A protein surface crowded with positive charge poses a chemical problem for a binder, which must accommodate long, flexible arginine and lysine side chains while also fitting the nonpolar patches between them. The ribonuclease P protein component presented such a site to a minibinder of 72 residues.

The target sequence: MSWVKGTSLWIRHGRERQGTVIVVRRKLGNAVNRNRLKRRLRSLCLKNKKDIPKSLVIFCQLTATQTAFSELEQELKALLSKLAL

The starting binder sequence: NFEGLSEEAKREYSEKLEEAEIVKDYLEEYPPGSEEFIFLSKRIERLETVAELISNGEFDENLEEDLEVEVF

Folding the sequences together gives this model.
Amino acid sequence: MSWVKGTSLWIRHGRERQGTVIVVRRKLGNAVNRNRLKRRLRSLCLKNKKDIPKSLVIFCQLTATQTAFSELEQELKALLSKLAL
Amino acid sequence: NFEGLSEEAKREYSEKLEEAEIVKDYLEEYPPGSEEFIFLSKRIERLETVAELISNGEFDENLEEDLEVEVF
Repeated sequence: MSWVKGTSLWIRHGRERQGTVIVVRRKLGNAVNRNRLKRRLRSLCLKNKKDIPKSLVIFCQLTATQTAFSELEQELKALLSKLAL
Repeated sequence: NFEGLSEEAKREYSEKLEEAEIVKDYLEEYPPGSEEFIFLSKRIERLETVAELISNGEFDENLEEDLEVEVF
């Protein structure tokens, strides 16, 4: 499995027809912060749906809850561009 | 790197990957979208993520329990 790695997010192709998978470590923050991160990533995936493969795995790094929404979007777009190569 | 890992970390790495392969075999018993398929898919992703973290030197005795997996 080949991860494309950013500062806050690592992504890779998922298996089969899994849809989008978000992996979060519990020590990233409390439940409120973890759920907000998941909601933000879901929104970014929907917003960028044409660039999202049929199956995608997003692994959130420890810094992800501290990363601004616009920075998460910029990072996700850059990683998706690298993944498509 | 893997070669620099403790023997405990190497053992855990191998065990997580072996368990993930076993779970993948069970996954074939269920249609995509079923509750069982989703449950097993989450377990596979958790196991493989743990193995990846171990291979990068991030071995932690509670690592598997530290992961939340959401599918949508």

All structures and binding effects described here were computed, not measured, and may be mistaken. In the starting model, the binder met the target mainly through its second helix, the following loop and a terminal strand. Each variant was made from the best design so far, called the parent, and compared with it.

The loop substitution E65H left predicted binding essentially unchanged. The binder's Glu65 had formed a hydrogen bond to target Arg26 through its backbone, and histidine did the same. A bond made by the main chain can survive a change of side chain, which probably explained the tolerance. The parent was kept.

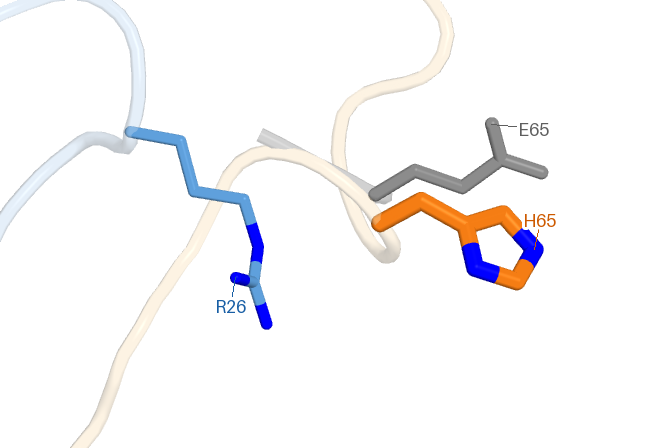
E65H beside target Arg26, with the old side chain in gray, the new one in orange and the target in blue. Each close-up shows one of several predicted models, with close polar atoms joined by dashes; some don't hold up in repeat predictions, and the text doesn't count them.

K10R and E21Q, made together in the first helix, had no appreciable effect on the modelled interaction. Neither position held a steady contact with the target before or after, and neither substitution was carried forward.

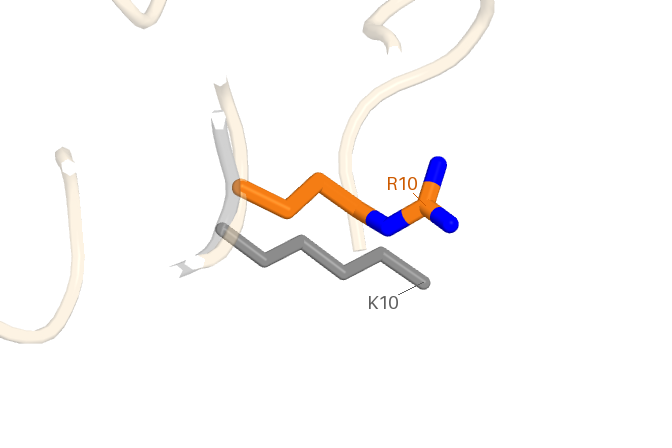
K10R, with no target residue near enough to be drawn.

With L67E, in the terminal strand, predicted binding was weaker. The binder's Leu67 had rested against target Arg25, whereas the variant could not be placed on the target with confidence. Glutamate might seem a natural partner for arginine, but arginine also has a hydrocarbon stem, and leucine may have provided nonpolar contact that a carboxylate could not. Leucine stayed.

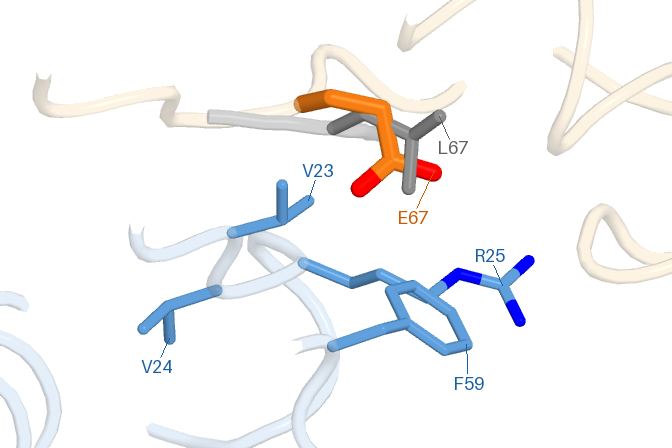
L67E with target Val23, Val24, Arg25 and Phe59.

The strand variant carrying E68I and V69H was expected to be a weaker binder and was set aside. In the parent, Glu68 paired its backbone with target Val24 and formed salt bridges to target Arg26, Arg34 and Lys38, while binder Val69 touched target Val23. No reliable bound arrangement emerged for the variant. Removing an acid from that basic cluster was a plausible cause, although the bulkier, more polar histidine could also have contributed.

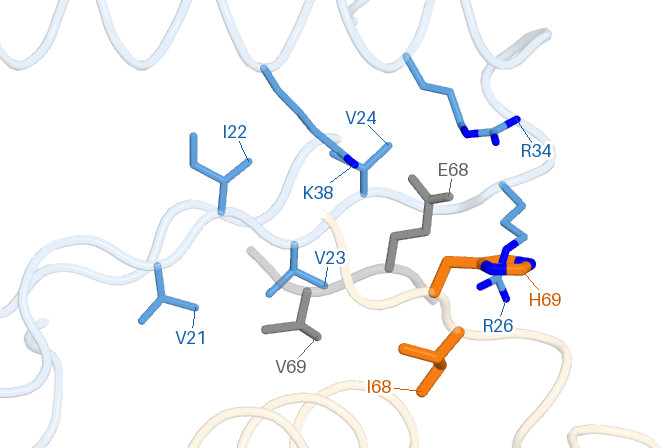
E68I and V69H laid onto the parent's pose, with target Val21, Ile22, Val23, Val24, Arg26, Arg34 and Lys38.

E65A shortened a loop side chain to a methyl group, and predicted binding stayed level. The backbone hydrogen bond to target Arg26 persisted, as it had with histidine, again suggesting that this side chain mattered little. The parent remained in place.

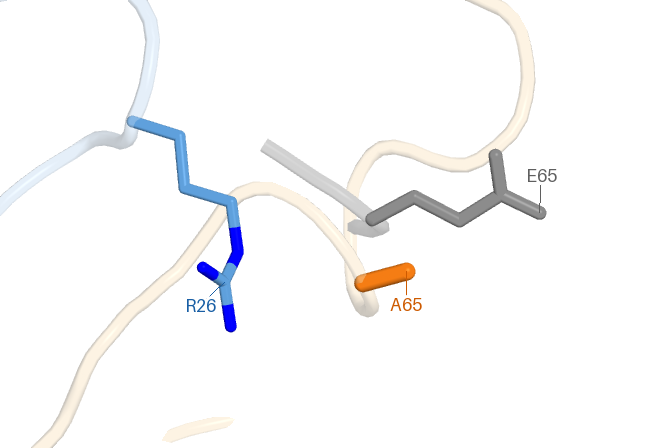
E65A beside target Arg26.

After D66T, at the next loop position, the modelled interaction was about as strong as before. The binder's Asp66 had made a salt bridge to target Arg25, lain against Arg25 and Lys27, and hydrogen bonded to the target backbone at Arg26 and Lys27. Threonine kept only the main-chain pairing with Arg26. The lost contacts apparently brought little net benefit, perhaps because water competes well for such polar groups. The substitution was not adopted.

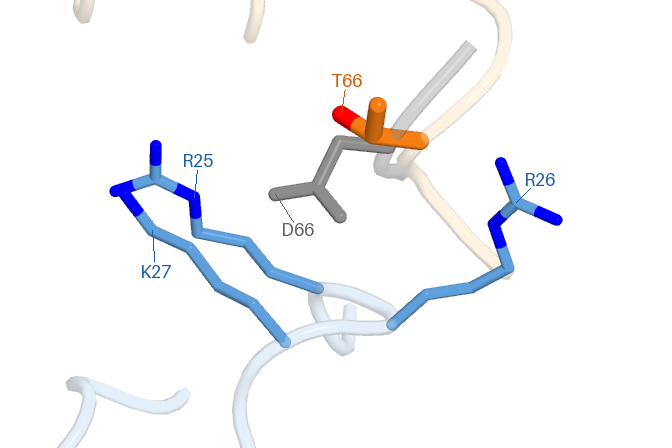
D66T with target Arg25, Arg26 and Lys27.

S41T and E48I were combined in the second helix, and predicted binding became much stronger. The binder's Ser41 had only grazed target Gln18, whereas threonine, with its extra methyl group, settled against it. Binder Ile48 kept the glutamate's contact with target Met1 and added one with Arg12. Elsewhere, binder Glu52 gained a hydrogen bond to target Trp3, while binder Val71 lost touch with target Val21. Better nonpolar packing was a likely explanation, though the share of each substitution was unknown. This variant became the parent.

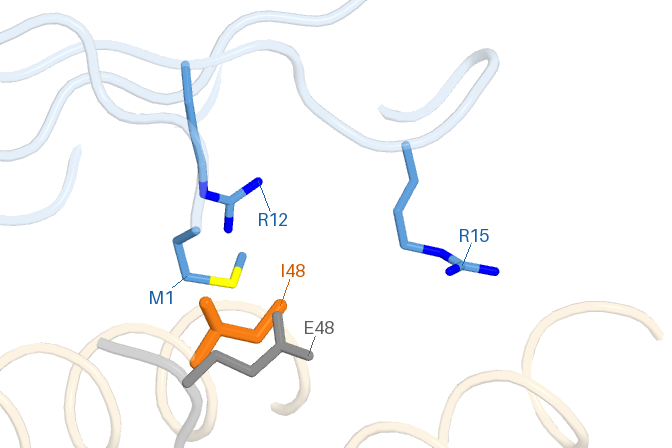
E48I with target Met1, Arg12 and Arg15.

When F37D and L53H were introduced at opposite ends of that helix, the modelled interaction got much weaker. The binder's Phe37 had lain against target Arg17 and Gln18, but aspartate found no steady partner. Binder Leu53 had touched target Arg25 and Phe59, and histidine retained only Phe59. The salt bridge from binder Glu58 to target Arg25 also disappeared, although binder Asp60 formed one instead. Making two hydrophobic contact residues polar probably cost packing, and the pair was dropped.

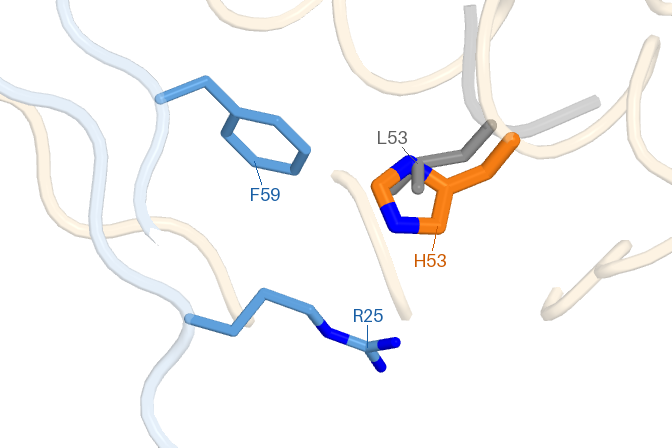
L53H with target Arg25 and Phe59.

Pairing F37Y in the helix with D66E in the loop gave a variant expected to bind about as well as the parent, which was retained. Binder Tyr37 traded packing against target Arg17 and Gln18 for a hydrogen bond to the backbone of target Glu16. Binder Glu66, like threonine earlier, preserved only the main-chain pairing with target Arg26, further suggesting that the aspartate's other contacts were dispensable.

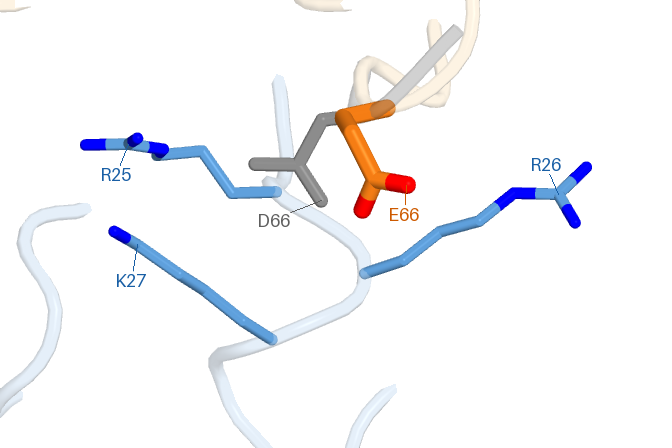
D66E with target Arg25, Arg26 and Lys27.

E45Q in the second helix, together with E65A in the loop, weakened predicted binding. Glutamine preserved the hydrogen bond to target Gln18 and the packing against Gln18 and Val21, but it lost the salt bridge from binder Glu45 to target Arg12. Some binder contacts with target Arg15, Arg17 and Gln18 also lapsed elsewhere. Because E65A alone had been neutral in the earlier parent, the missing charge at position 45 was the likelier cause. Neither substitution was kept.

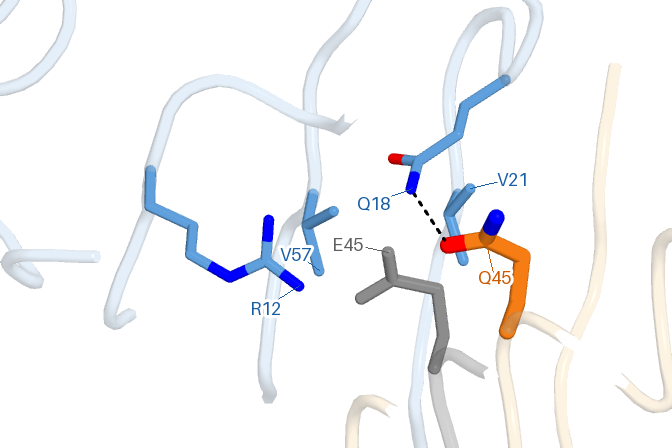
E45Q with target Arg12, Gln18, Val21 and Val57.

The second-helix pair F37Q and T49I made little difference to the modelled interaction. Binder Gln37 had no steady contact, while binder Ile49 reached target Trp3 as well as Val23 and Phe59, which threonine had already touched. A gain at one position may have offset a loss at the other, or both effects may have been small. The parent stood.

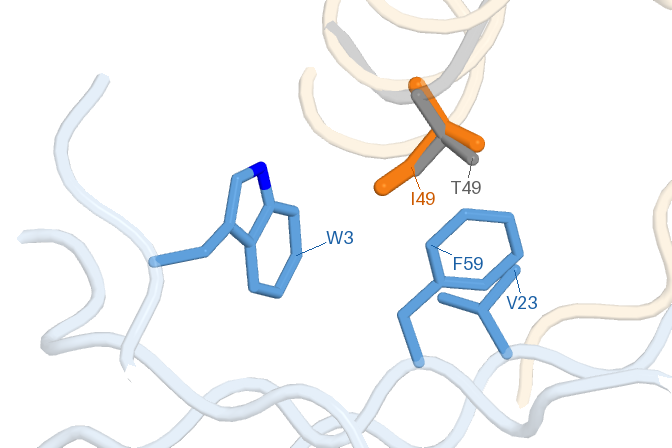
T49I with target Trp3, Val23 and Phe59.

With V69M and F72S in the strand, predicted binding was much the same, and the variant was not taken further. Binder Met69 extended to target Val21 in addition to Val23. Binder Ser72 kept the backbone pairing with target Thr20 and contact with Arg42, but gave up the phenylalanine's packing against target Ile22 and Cys45. The contacts did not clearly explain why losing the ring was tolerated.

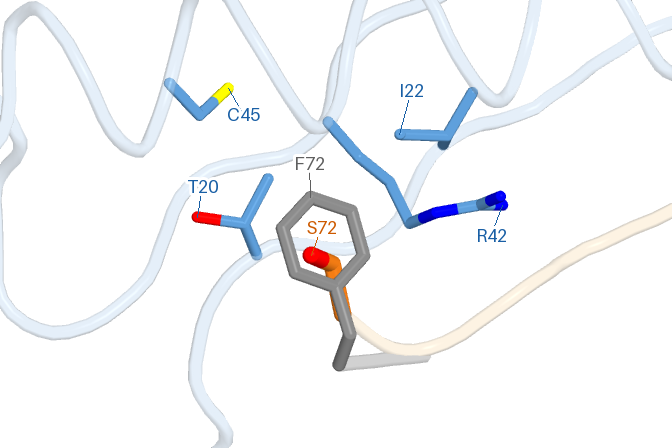
F72S with target Thr20, Ile22, Arg42 and Cys45.

K24I, in the first helix, produced a variant expected to be a stronger binder. The binder's Lys24 had touched target Arg15, bringing two positive charges close together. Isoleucine maintained the contact without the charge, so relief of repulsion was the likely benefit, even though binder Ile48 lost its contact with target Arg12. K24I joined S41T and E48I in the new parent.

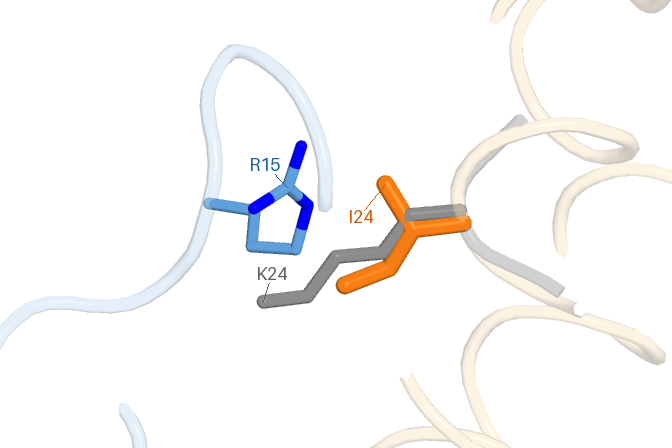
K24I beside target Arg15.

S55A, late in the second helix, left the modelled interaction about where it was. Neither serine nor alanine engaged the target steadily, and serine was retained.

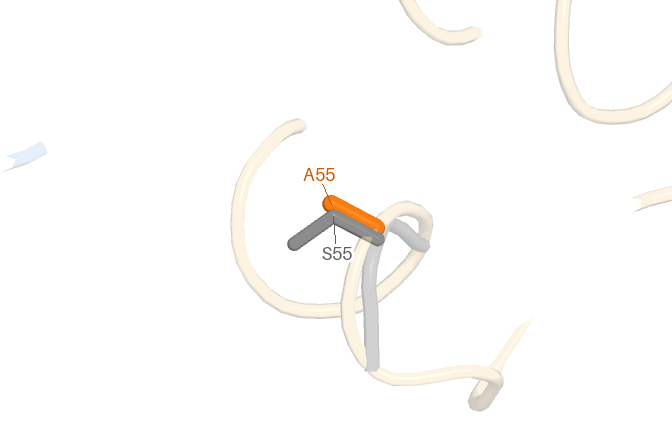
S55A, with no target residue close enough to be shown.

Following R46K in the same helix, predicted binding showed no real change. One basic residue replaced another at a position with no lasting target contact, and the parent was kept.

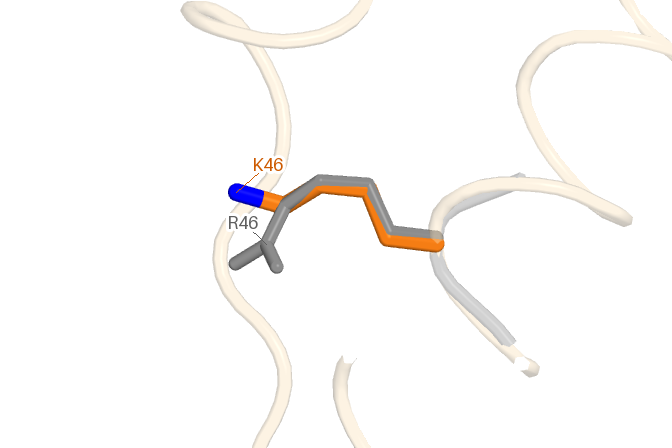
R46K, with no target residue within drawing range.

E45L in the second helix and L63Q in the loop together made the modelled interaction much weaker. Binder Leu45 rested against target Gln18 and Val21 but could form neither the salt bridge to target Arg12 nor the hydrogen bond to Gln18. Binder contacts with target Arg15 and Arg17 were lost too. Since binder Leu63 had only brushed target Arg25, suspicion again fell on the loss of Glu45, though it was never tested alone. The variant was discarded.

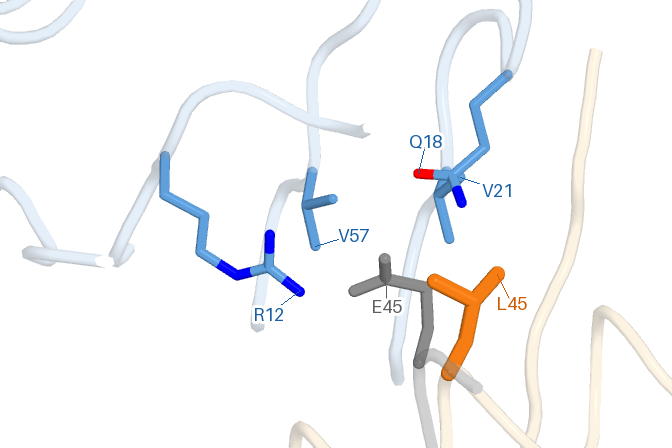
E45L with target Arg12, Gln18, Val21 and Val57.

T49V and E52V placed valines about a turn apart in the second helix, and predicted binding was stronger. Binder Val49, similar in shape to threonine but lacking its hydroxyl, added target Trp3 to its contacts with Val23 and Phe59. Binder Val52 stayed against target Trp3 and Trp10, giving up a hydrogen bond to Trp3 and a salt bridge to target Lys5. Nearby, binder Glu45 gained a salt bridge to target Arg15, and binder Ile44 and Ile48 met target Arg15 and Arg12, respectively. Nonpolar side chains plausibly suited this aromatic patch better, but neither valine could be credited separately. Both were carried forward.

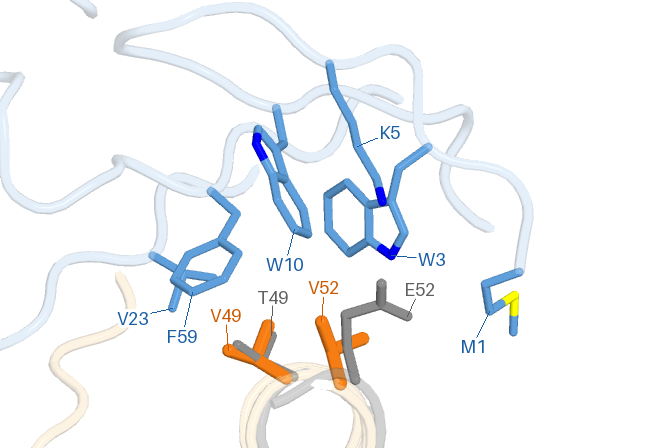
E52V and T49V with target Met1, Trp3, Lys5, Trp10, Val23 and Phe59.

The best design overall thus carried K24I, S41T, E48I, T49V and E52V. Its interface was modelled with confidence, and it was expected to be a much stronger binder than the starting design.

The final sequence: NFEGLSEEAKREYSEKLEEAEIVIDYLEEYPPGSEEFIFLTKRIERLIVVAVLISNGEFDENLEEDLEVEVF

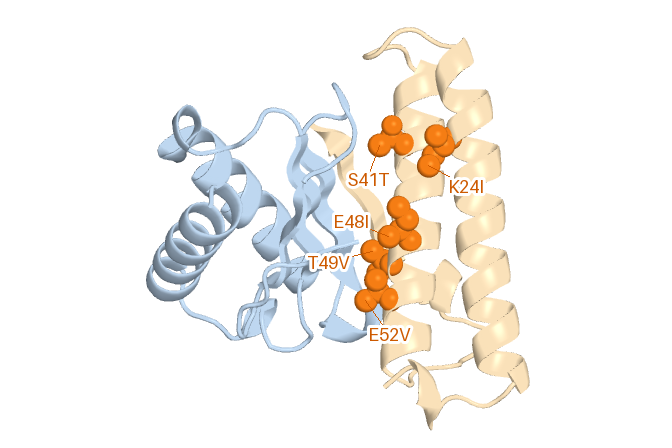
The whole final complex, with the target in pale blue, the binder in pale orange and the side chains that differ from the start as orange spheres.

For this target, the predictions favored a largely nonpolar helical face with acids at particular sites. On the binder, that meant Thr41 against target Gln18, Ile48 against target Met1 and Arg12, and Val49, Val52 and Leu53 over the patch formed by target Trp3, Trp10, Val23 and Phe59. Glutamate was preferred at binder position 45, within reach of target Arg12 and Arg15, and uncharged isoleucine over lysine at position 24. The favored strand paired its backbone with target Thr20, Ile22 and Val24, while offering leucine at position 67 and glutamate at position 68 to the neighboring basic residues. Binder positions 65 and 66 tolerated the replacements tried. The predictions argued against a positive charge beside target Arg15 or an acid at binder position 67 and, less certainly because the substitutions came in pairs, against removing binder Glu45 or Glu68 or making positions 37 and 53 polar together.